Interviewer: The binder covers a surface of beta strands and adjoining loops on holo-[acyl-carrier-protein] synthase from Planctomycetia.

The target sequence is: MEIIGMGSEIIECLRIRRMIERHGEFFLLRVYTMDEIEDCQQRRQSTELFAARWAAKEAVYRSIGTPWRRGLAWTDVEIRYSSEGEPHVQLRGMAKELSERRGVQTIRLTTAFCRAYATATSLALGGGAKPSIPPSETD

The starting design, a 64-residue minibinder with two helices, is: MPGFTKKDEKIPKKFKDFAIESVKKVKKVSEKDLEKLLKELKKAQNILVKALRKNAEEREREAQ

How should we read the results?

Designer: The structures and binding effects may be plausible, but all are computed, not measured.

Interviewer: Is binding worse or better with binder Leu34 to Ala?

Designer: Worse, in the prediction. Leu34, in the second helix, rests against target Leu125, and the mutant cannot be placed reliably. Alanine is probably too short to preserve that hydrophobic contact.

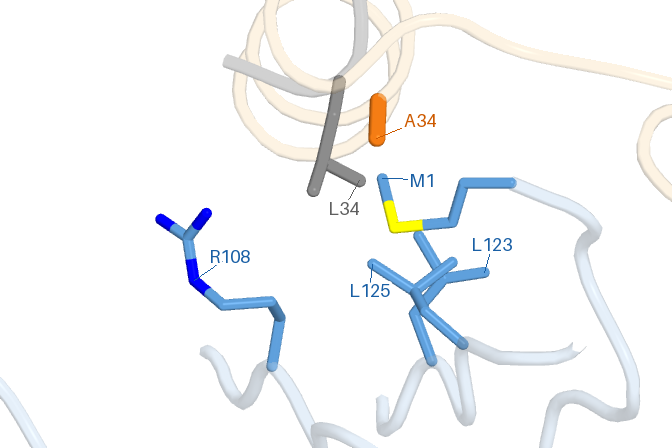
Leu34 to Ala, with the old side chain gray, the new one orange, and target Met1, Arg108, Leu123 and Leu125 blue. Dashes in these pictures mark polar contacts in a single prediction; the text goes by what most predictions agree on, which may be fewer bonds.

Interviewer: If we swap Val29 to Leu, Lys42 to Thr and Gln45 to His, does binding suffer?

Designer: Yes, predicted binding suffers badly. In the baseline, loop residue Val29 contacts target Met1, while Lys42 and Gln45 in the second helix hydrogen-bond to target Thr110, Thr111 and Thr121. The mutant has no dependable pose. Disrupting those bonds may explain it, but no swap is isolated.

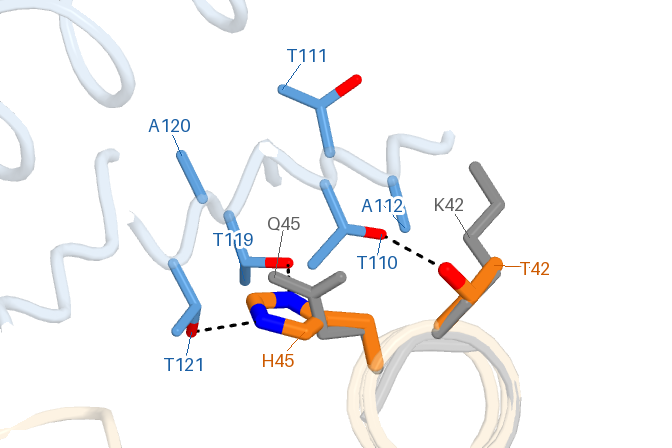
Gln45 to His and Lys42 to Thr, near target Thr110, Thr111, Thr119 and Thr121.

Interviewer: Is binding enhanced by Leu34 to Met?

Designer: No, it is predicted to be essentially unaltered. Methionine keeps target Leu125 and also reaches Ile3, Arg108 and Leu123, while other contacts come and go. A long, flexible hydrophobe seems an adequate substitute, but the starting design remains the baseline.

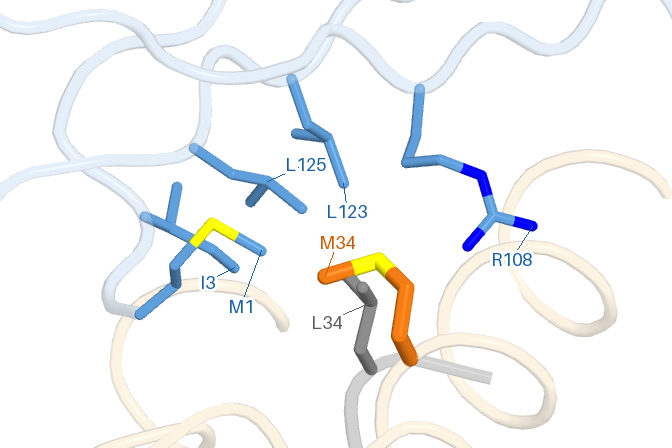
Leu34 to Met, with target Ile3, Arg108, Leu123 and Leu125.

Interviewer: Is binding worse or better with Gly3 to Ala, Leu34 to Phe and Glu35 to Lys?

Designer: Far worse, as computed, with no trustworthy pose. Binder Glu35 forms a salt bridge with target Arg108, which lysine would likely repel. Phenylalanine may also crowd target Leu125, whereas loop residue Gly3 has no steady contact to lose. Their effects cannot be separated.

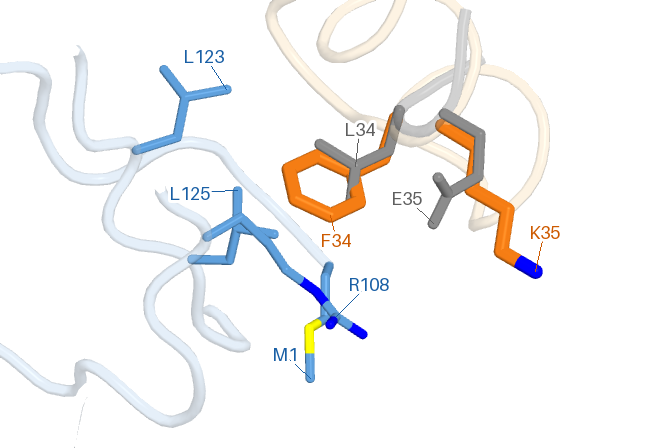
Leu34 to Phe and Glu35 to Lys, beside target Arg108, Leu123 and Leu125.

Interviewer: Would binding suffer with Leu48 to Tyr?

Designer: Yes, it is expected to. Leu48, in the second helix, lies against target Ile10, and the mutant's placement is uncertain. A larger ring with a polar tip may fit that hydrophobic spot poorly.

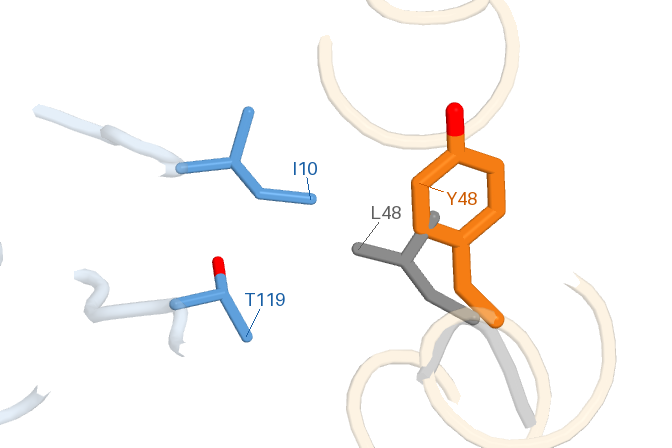
Leu48 to Tyr, with target Ile10 and Thr119.

Interviewer: Does Arg53 to Gln enhance binding?

Designer: Yes, predicted binding is enhanced. Late in the second helix, glutamine keeps arginine's contact with target Cys114 and adds hydrogen bonds to the backbone of Arg115 and Ala116. Its amide appears to suit that loop. Binder Glu60 also gains a salt bridge with target Arg115. This mutant becomes the baseline.

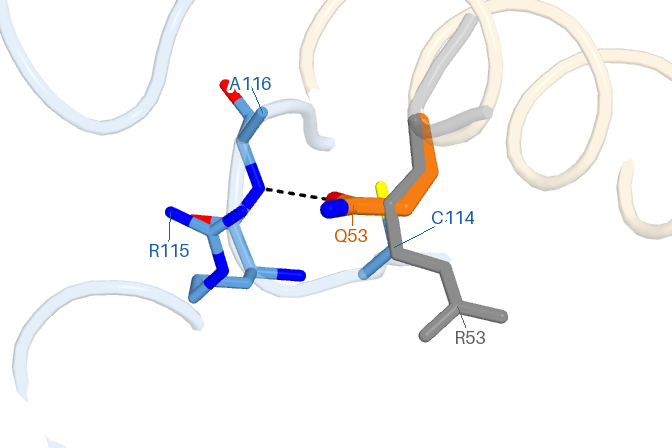
Arg53 to Gln, beside target Cys114, Arg115 and Ala116.

Interviewer: Is binding worse or better with Leu41 to Ile?

Designer: Neither, by the prediction. Midway along the second helix, leucine grazes target Thr110, Thr121 and Leu123. Isoleucine settles against Thr121, but binder Val23 loses target Ile3 and the Glu60 bridge goes, perhaps cancelling the gain.

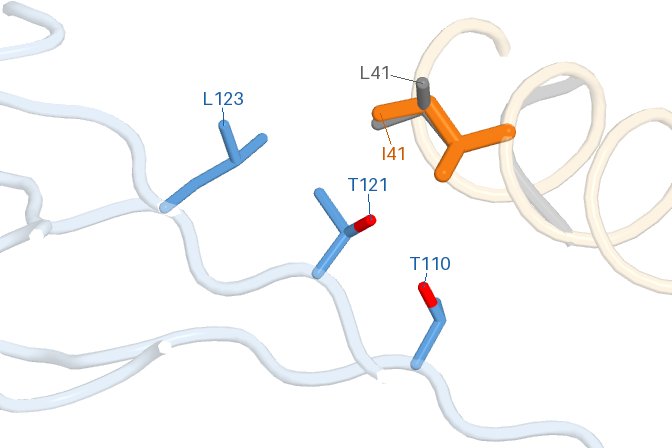
Leu41 to Ile, with target Thr110, Thr121 and Leu123.

Interviewer: If we swap Val26 to Leu, does binding suffer?

Designer: No, modelled binding holds steady. Either side chain in this binder loop only brushes target Ile3, so the extra carbon seems to add little.

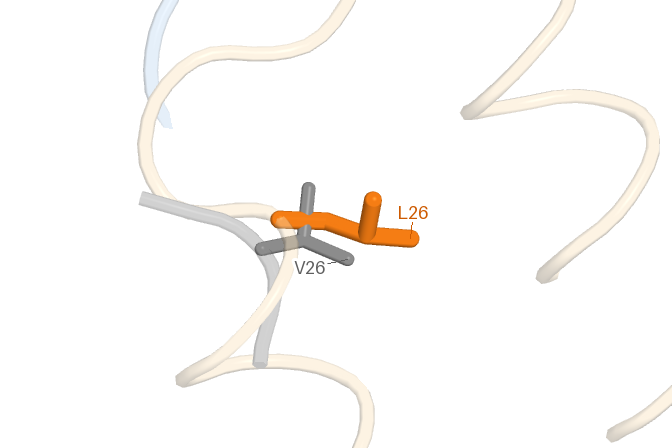
Val26 to Leu, with no target residue close enough to draw.

Interviewer: Is binding enhanced by Ile20 to Val, Leu34 to Ile and Glu35 to Leu?

Designer: No, it is predicted to diminish. Position 20, in the first helix, still skims target Met6, and position 34 still meets target Leu125. Leu35, however, cannot form the salt bridge with target Arg108. That is a likely cause, though not an isolated one.

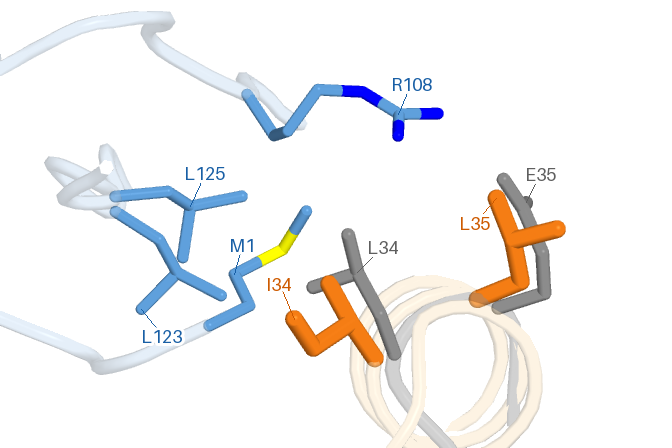
Leu34 to Ile and Glu35 to Leu, near target Arg108 and Leu125.

Interviewer: Is binding worse or better with Ala19 to His and Ala56 to His?

Designer: Worse, as modelled. In the first helix, Ala19 sits against target Met6, a contact histidine loses. In the second, His56 meets target Ala116 more fully than alanine does. The pose shifts, possibly because position 19 lacks room for a ring, but either swap could contribute.

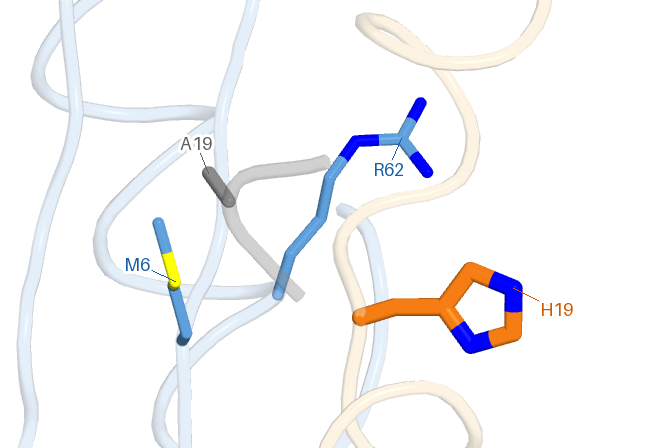
Ala19 to His, with the old binder laid onto the new pose, near target Met6 and Arg62.

Interviewer: Would binding suffer with Val29 to Ser?

Designer: No, predicted binding actually improves. Serine gives up valine's packing against target Met1 but keeps their backbone hydrogen bond, and adds bonds to the backbone of target Met1 and Ile3. A small hydroxyl seems to suit this exposed main chain. Although the Glu60 bridge is lost, Ser29 joins Gln53 in the baseline.

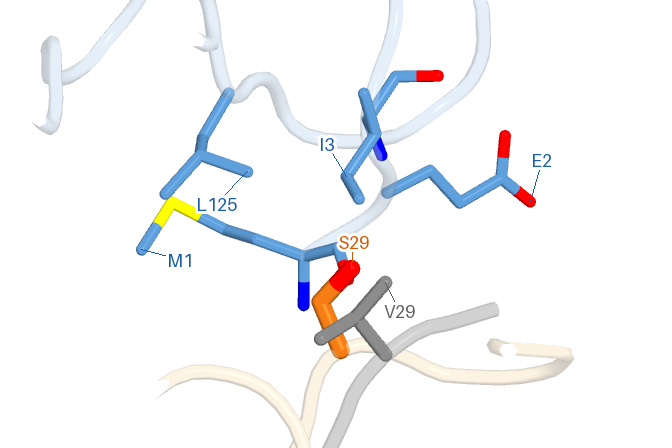
Val29 to Ser, with target Met1, Glu2 and Ile3.

Interviewer: Is binding enhanced by Pro2 to Lys, Leu37 to Phe and Glu57 to Ala?

Designer: No, computed binding is greatly diminished. Positions 2 and 57 make no steady contact before or after. Phe37, in the second helix, meets target Leu123 as leucine does, but binder Ser29 and Gln45 lose hydrogen bonds to the target backbone. The ring may wedge the surfaces apart, though it is not tested alone.

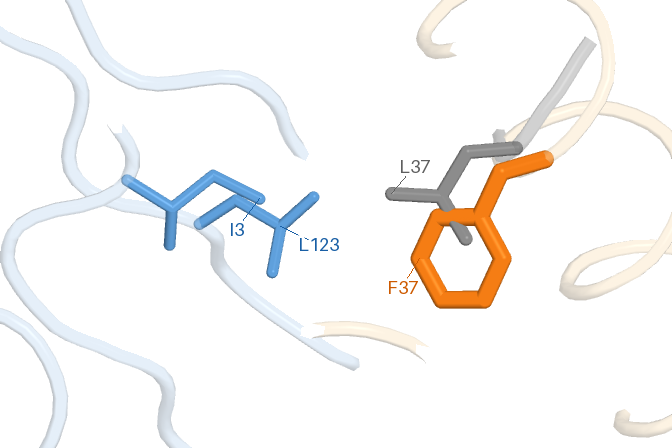
Leu37 to Phe, beside target Ile3 and Leu123.

Interviewer: Is binding worse or better with Ile11 to Thr?

Designer: Neither; the prediction is about the same. This first-helix position trades packing against target Ser8, Glu9 and Ile10 for a hydrogen bond to Ser8, apparently an even exchange.

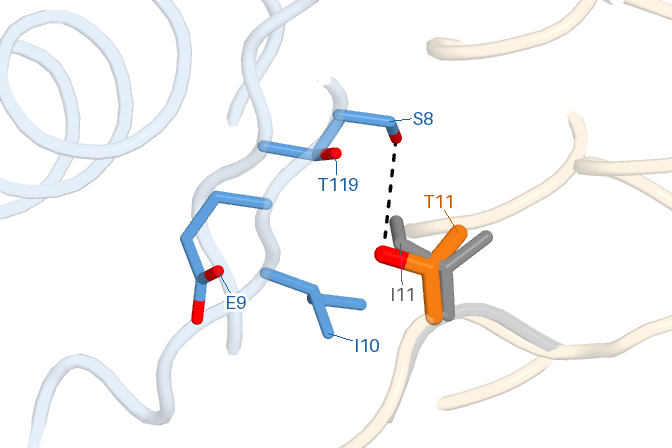
Ile11 to Thr, with target Ser8, Glu9 and Ile10.

Interviewer: If we swap Lys16 to Leu and Ile20 to Thr, does binding suffer?

Designer: No, it is predicted to improve. In the first helix, Leu16 just reaches target Ser8, where lysine has no steady partner, and position 20 still grazes target Met6. These contacts do not explain the gain. Both swaps enter the baseline.

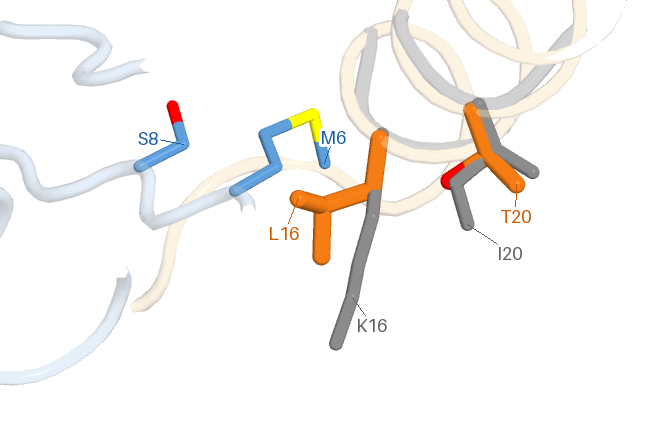
Ile20 to Thr and Lys16 to Leu, near target Met6 and Ser8.

Interviewer: Do Phe4 to Tyr and Asp8 to Ala enhance binding?

Designer: No, modelled binding is essentially unaltered. The ring in the binder's opening loop moves from target Met19 to Trp54, and first-helix position 8 loses its salt bridge with target Arg15. Gains elsewhere, including binder Glu9 against target Tyr117, may compensate.

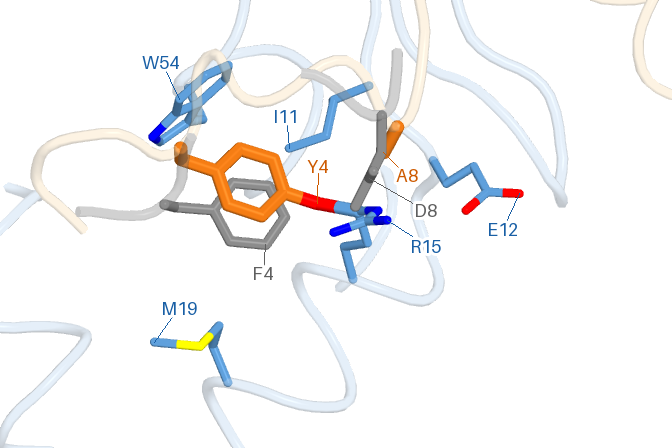
Phe4 to Tyr and Asp8 to Ala, with target Arg15, Met19 and Trp54.

Interviewer: Is binding worse or better with Phe18 to Trp?

Designer: Neither, as computed. This first-helix position has no lasting target contact with either ring, which probably explains the tolerance.

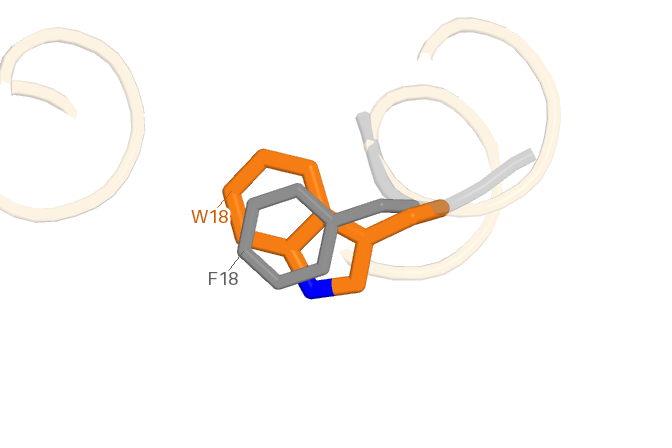
Phe18 to Trp, with no target residue near enough to show.

Interviewer: Would binding suffer with Pro12 to Ile, Ala56 to Lys and Glu62 to Ala?

Designer: No, it is expected to improve. None of the old residues makes steady contact. Now Ile12, in the first helix, meets target Ile10, while Lys56 forms a salt bridge with target Glu12 and lies along Ala116 and Tyr117. Ala62 remains without a partner. Added packing and charge pairing plausibly help, but the pose shifts too, so no single swap gets the credit. All three are kept.

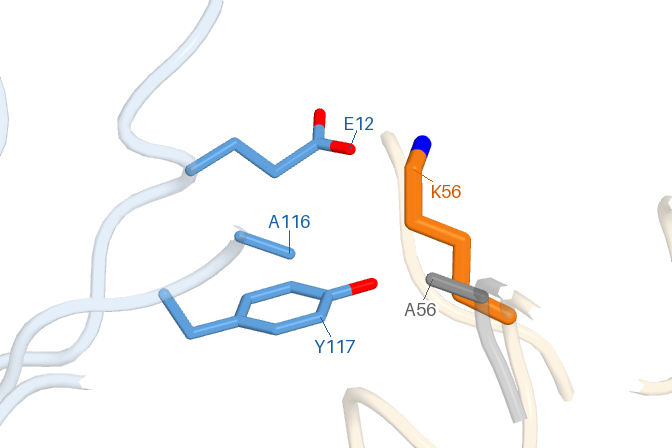
Ala56 to Lys, beside target Glu12, Ala116 and Tyr117.

Interviewer: Which design is best overall?

Designer: That mutant, predicted to bind far better than the start. It carries Pro12 to Ile, Lys16 to Leu, Ile20 to Thr, Val29 to Ser, Arg53 to Gln, Ala56 to Lys and Glu62 to Ala.

Its sequence is: MPGFTKKDEKIIKKFLDFATESVKKVKKSSEKDLEKLLKELKKAQNILVKALQKNKEERERAAQ

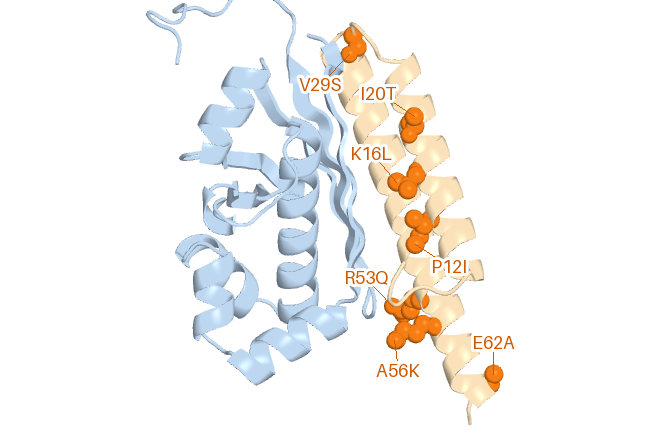
The final complex, with the target pale blue, the binder pale orange and side chains that differ from the start as orange spheres.

Interviewer: What does this target want from a binder?

Designer: The predictions favor hydrophobic side chains of moderate size over the strands: leucine or methionine at binder position 34 against target Leu125, Leu37 against target Leu123, and Leu48, perhaps with Ile12, against target Ile10.

They also favor polar groups that reach the target backbone. Ser29 and Gln53 have the clearest support, each from a single swap, while Lys42 and Gln45 appear to anchor the middle. Grouped swaps suggest value in opposite charges, with binder Glu35 facing target Arg108 and binder Lys56 facing target Glu12.

They disfavor alanine at 34 and tyrosine at 48. Less certainly, because those swaps come with others, they argue against rings at 19, 34 or 37, removing the acid at 35, and replacing Lys42 and Gln45.